The target is extracellular matrix regulatory protein B from Bacillus subtilis: MYIHLGDDFVVSTRDIVGIFDFKANMSPIVEEFLKKQKHKVVPSVNGTPKSIVVTVQNIYYSPLSSSTLKKRAQFMFEIDS

The starting design is an 85-residue minibinder: SSAVMRAILDFLSENGIPTNGFGYSSEALKRDAREIRKNGLEEEFRRFAAEEAAKMSEPDRIRLETFVAAVDAEDNFYFLGFLNQ

Co-folded model of the target and the binder:
């Protein structure tokens, strides 16, 4: 099952680890984690991102809120089960 | 995966934090992250998790490292993928 992250990016819900809210003042630990994974980071196409989606392959900056993406992923799980 | 869940549960148990022995969910992970913060165990957990992650496959390492980051993110993180092993 796949969900759109906004723009042109689509990911399998099976690969999603979790979703951070994007904040201007992200904690140093979250920033260090993202820095270690910089080779996997896919930037947002337009505007300021609202969320950061961590998958086992890549990290996506998404223009959609974490609550929007959570609802999409949870609805897809409920429909498939 | 079971390796990541076992590591988290082992840490909580060793530090006297009650765990949910019957279920594993996004809400349970959020609760565990909050308990680590509430008990002031962030640095201890980061050190423990770094040692455990070094022994894991890359997908499990990403999961555990993401959980470590989520402990510091407070209410700004939703766990989804642990349910899809």
């Amino acid at each position: 099952m796949y969900i759109h992250l906004g723009d042109d990016f689509v990911v399998s819900t099976r690969d999603i680890v979790g979703i951070f809210d994007f904040k201007a003042n992200m904690s140093p630990i979250v920033e260090e984690f993202l820095k270690k994974q910089k080779h996997k980071v896919v930037p947002s196409v337009n505007g300021t991102p609202k969320s950061i989606v961590v998958t086992v392959q890549n990290i996506y900056y998404s223009p959609l809120s974490s609550s929007t993406l959570k609802k999409r992923a949870q609805f897809m799980f409920e429909i498939d089960s | 995966s079971s390796a990541v869940m076992r590591a988290i549960l082992d840490f909580l148990s060793e530090n006297g934090i009650p765990t949910n022995g019957f279920g594993y969910s996004s809400e349970a992970l959020k609760r565990d992250a909050r308990e680590i913060r509430k008990n002031g165990l962030e640095e201890e957990f980061r050190r423990f998790a770094a040692e455990e992650a070094a022994k894991m496959s890359e997908p499990d390492r990403i999961r555990l490292e993401t959980f470590v980051a989520a402990v510091d993110a407070e209410d700004n993180f939703y766990f989804l993928g642990f349910l899809n092993q």

The binder's fourth helix lies against a largely hydrophobic patch of the target that includes V17, F20, I29 and F33. A short binder strand and its flanking loops run alongside target residues I16 to D21. All structures and effects on binding here are computed predictions, not measurements.

Each design edits the parent sequence, meaning the best binder so far. Edited residues belong to the binder, and the residues they touch belong to the target.

Does Y78E help, hurt or make no difference? Y78, on the binder's strand, pairs its backbone with I19 and rests against S66 and K70.

Result: Predicted to be neutral, so the parent sequence stays. Glutamate keeps the backbone pairing and forms a salt bridge with K70, which may offset losing the ring.

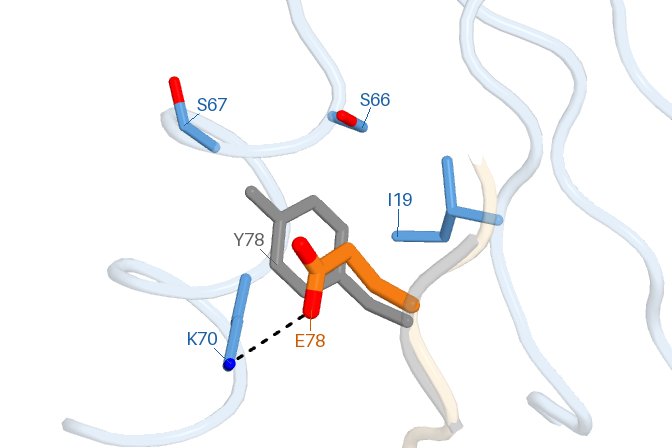
Y78E beside target I19, S66, S67 and K70, with the old side chain gray, the new one orange and target residues blue. Dashes in these pictures mark polar contacts in a single prediction; the text follows the consensus of the predictions, so the two can differ.

How does G81E change affinity? This loop glycine makes backbone hydrogen bonds with I16 and V17.

Result: It is predicted to lower it, and is dropped. Glutamate only grazes Q74, and both bonds vanish, along with binder L80's bond to V17. The loop seems to accommodate this side chain poorly.

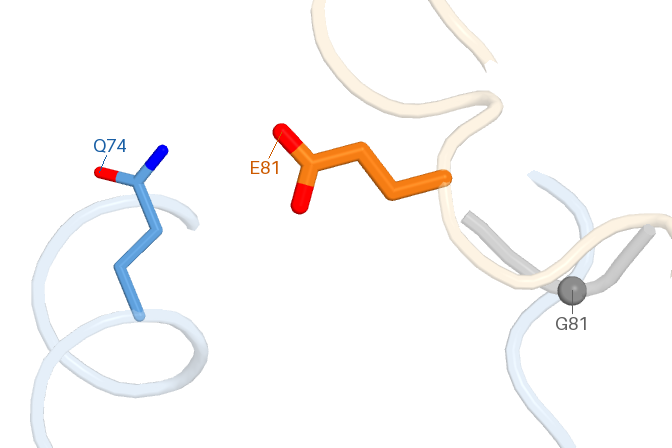
G81E near target Q74, with the old binder overlaid on the new pose.

Is D72R+F77Y bad news for binding? D72, in the fourth helix, touches I29, while strand residue F77 lies over G18, I19 and F20.

Result: No, the prediction is neither good nor bad, and neither edit is kept. Arginine adds a salt bridge with E32, while tyrosine only brushes I19 and F20. A gain and a loss may be cancelling.

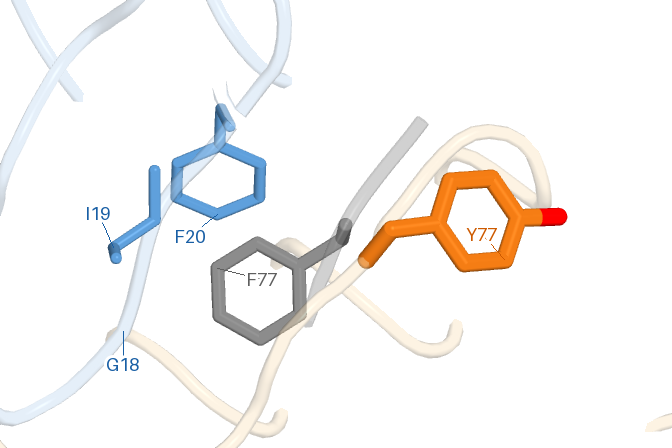
F77Y with target G18, I19 and F20.

Would ordering I62E give a better binder? I62, in the fourth helix, lightly touches V17, Q37, K40, V54, T55 and V56.

Result: No, a far worse one is predicted, and the edit is discarded. The binder can no longer be placed reliably, so there are no contacts to read. Burying a charge among valines is a plausible cause.

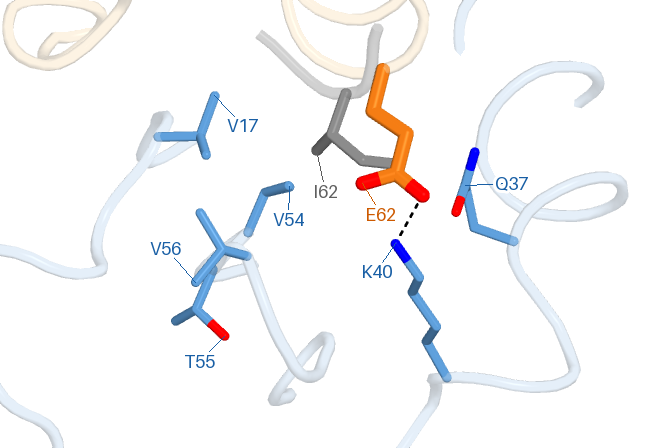
I62E with target V17, Q37, K40, V54, T55 and V56.

Would L80I+G81N make the binder better? In the loop, L80 sits against I16 and I19 and bonds to V17's backbone, while G81 bonds to the backbones of I16 and V17.

Result: Yes, it is predicted to be far better, and becomes the parent sequence. Isoleucine keeps leucine's contacts and also reaches target K70 and A73. Asparagine keeps the I16 bond, loses the V17 bond and gains one to R14's backbone. Fuller packing and the new bond could both contribute.

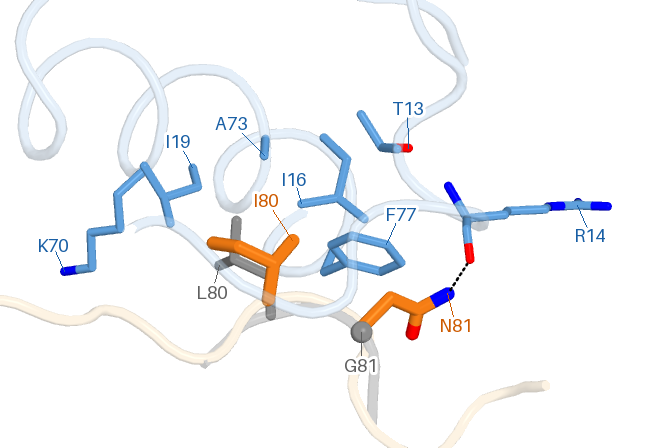
L80I+G81N among target R14, I16, I19, K70 and A73.

Is A69F+A73F helpful, harmful or neutral? Both alanines face F20 from the fourth helix, and A69 also meets V30 and F33.

Result: Neutral in the prediction, so the alanines stay. The rings add contacts with I29 and V30, but binder R46, I62 and E65 each lose a partner. The extra bulk appears to rearrange the packing without improving it.

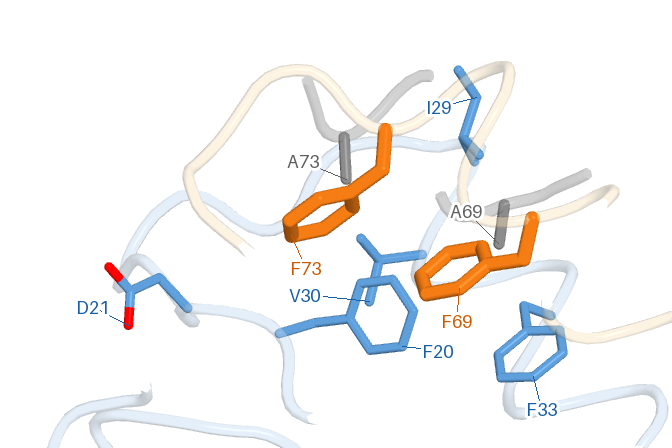
A69F+A73F with target F20, I29, V30 and F33.

What does E58Q do to affinity? E58, in the fourth helix, forms a salt bridge with K40.

Result: Predicted affinity is about the same, and the parent sequence stands. Glutamine hardly reaches K40, suggesting that this bridge contributes little.

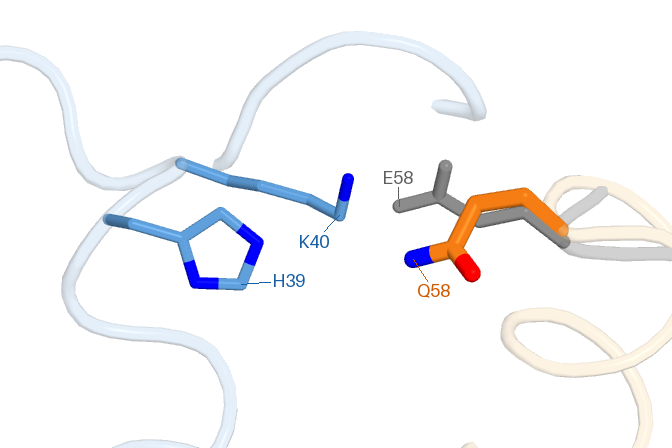
E58Q near target H39 and K40.

Is Y78F+I80L bad news for binding? Y78's side chain touches S66, S67 and K70, and I80's touches target I16, I19, K70 and A73.

Result: Yes, predicted binding is far worse, and both edits are rejected. The backbone bonds survive, but phenylalanine loses the two serines and leucine loses I19 and K70. Looser packing is a likely cause, though neither edit can be blamed alone.

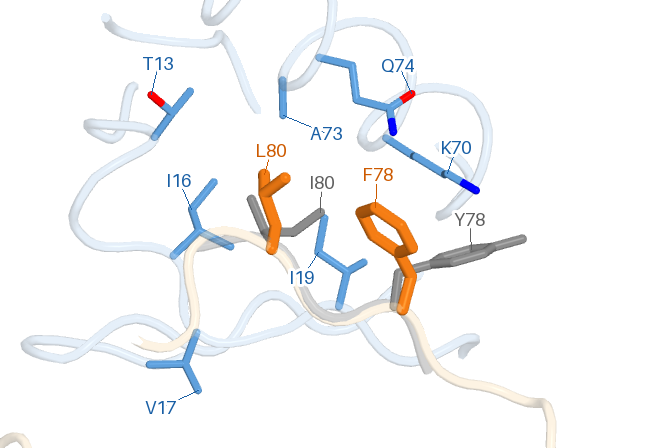
Y78F+I80L with target I16, V17, I19, K70 and A73.

Would I62L be a better binder to order? In the parent sequence, I62 leans on K40.

Result: Yes, a slightly better one by prediction, and it becomes the parent sequence. Leucine keeps K40 and adds F33, Q37, V54 and V56. Its shape seems to suit this partly hydrophobic pocket, where glutamate fared so poorly.

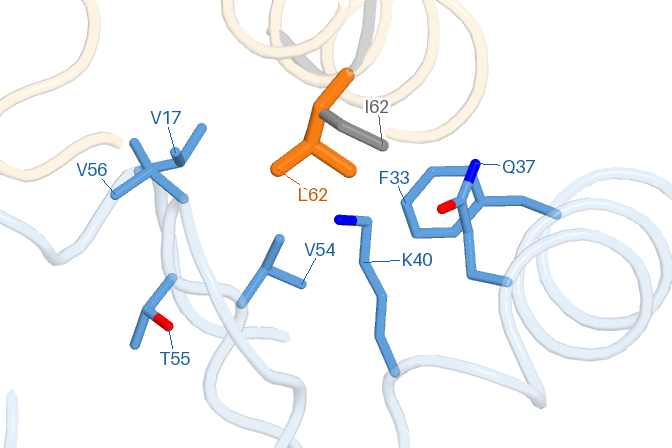
I62L among target F33, Q37, K40, V54 and V56.

Would N76M+F79V improve the binder? Loop residue N76 pairs its backbone with D21 and touches K23, while strand residue F79 makes a backbone hydrogen bond to Q74.

Result: Probably not; it is predicted to be worse and is set aside. Valine finds V17, but methionine makes no lasting contact, and binder F77 slips off G18 and I19. The start of the strand may have lost its anchor, though the edits were not tested separately.

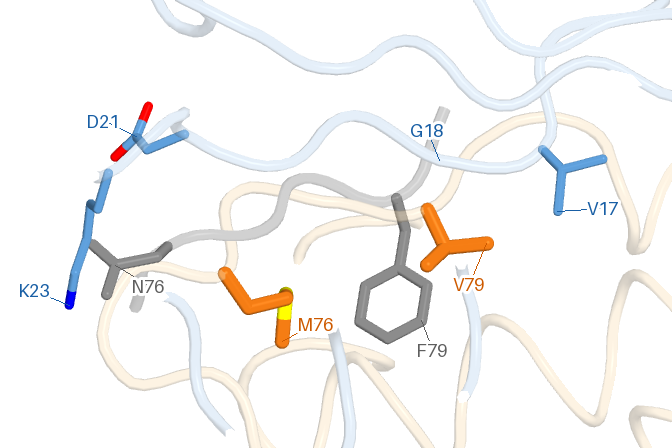
N76M+F79V with target V17, G18, D21 and K23.

Does S26N help, hurt or change nothing? S26, in the second helix, has no consistent contact with the target.

Result: It is predicted to help slightly, and joins the parent sequence. Asparagine has no consistent partner either, so the contacts don't explain the gain.

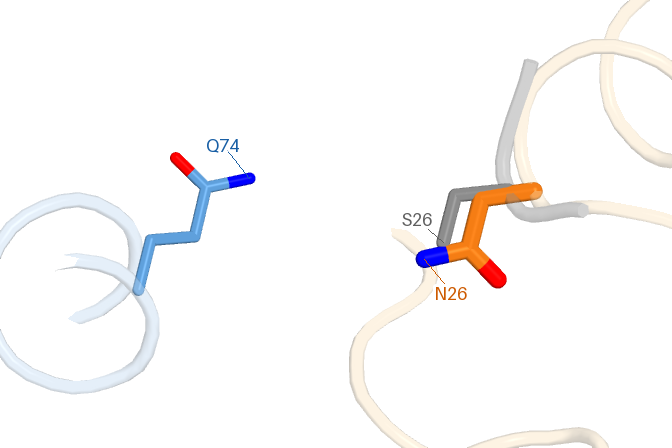
S26N shown with target Q74.

How does E65V affect affinity? From the fourth helix, E65 lies against F33, forms a salt bridge with K36 and hydrogen-bonds to Q37.

Result: Predicted affinity falls sharply, so glutamate stays. Valine touches V30 and F33 but cannot make either polar interaction, and binder L62 loses Q37, K40 and V56. Those polar links may hold the helix in position.

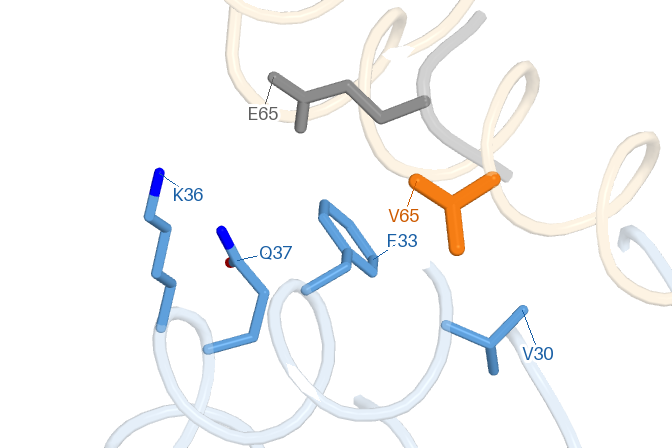
E65V with target V30, F33, K36 and Q37.

Is E65D+D72W bad news for binding? E65 engages F33, K36 and Q37, while D72 hydrogen-bonds to S27 and touches I29.

Result: No, it is computed to bind about equally, and the parent sequence is unchanged. Aspartate loses Q37 but keeps F33 and the K36 salt bridge, and tryptophan rests on S27 and I29. Set beside E65V, this hints that charge matters more than length at position 65.

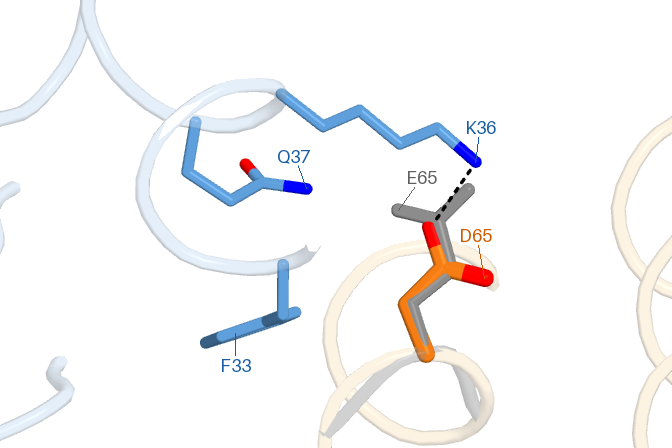
E65D with target F33, K36 and Q37.

Would ordering F77I give a better binder? The binder's F77 spans G18, I19 and F20 from the strand.

Result: No, it is expected to be far worse, and is not kept. Isoleucine reaches only F20, and binder L62, E65 and D72 each lose an interaction. A flat ring may help seat the binder, since tyrosine was tolerated alongside D72R despite its light contacts.

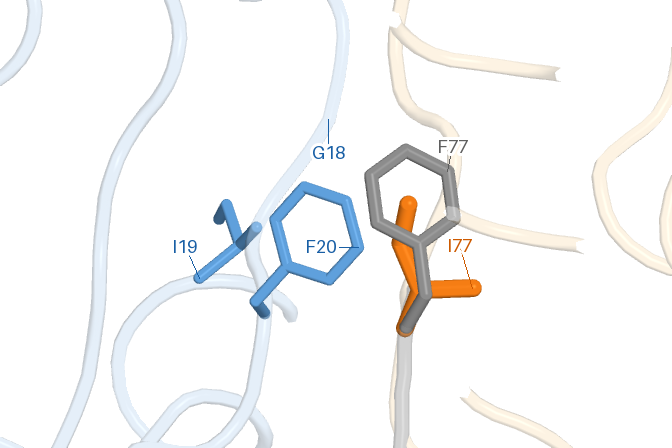
F77I with target G18, I19 and F20.

The best design carries S26N+I62L+L80I+G81N and is predicted to bind far better than the start, with a confidently modelled interface: SSAVMRAILDFLSENGIPTNGFGYSNEALKRDAREIRKNGLEEEFRRFAAEEAAKMSEPDRLRLETFVAAVDAEDNFYFINFLNQ

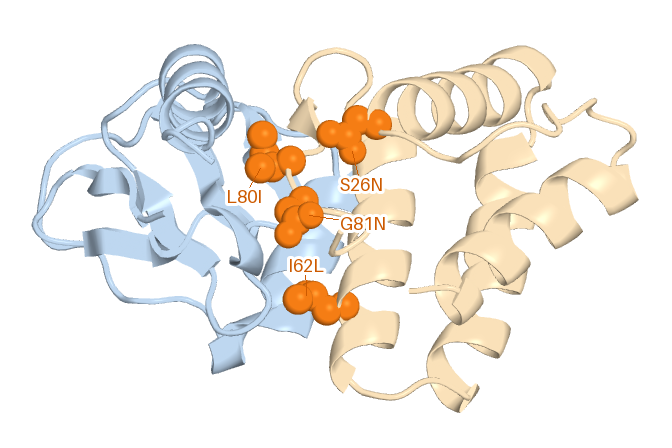
The final complex, with the target pale blue, the binder pale orange and side chains that differ from the start as orange spheres.

The predictions favor a binder that pairs its backbone with target I16 to D21 through positions 76, 78, 80 and 81. Isoleucine at 80 with asparagine at 81 gives the largest gain. Position 77 appears to want an aromatic ring, while 78 accepts tyrosine or, in the starting design, glutamate facing target K70.

On the binder's helix, they favor a hydrophobic residue at 62, with leucine slightly ahead, and an acidic one at 65 facing target K36. Extra bulk at 69 and 73 brings no clear benefit, and the charge at 58 looks dispensable.

They argue against glutamate at 62 or 81, valine at 65, isoleucine at 77, and the combinations Y78F+I80L and N76M+F79V.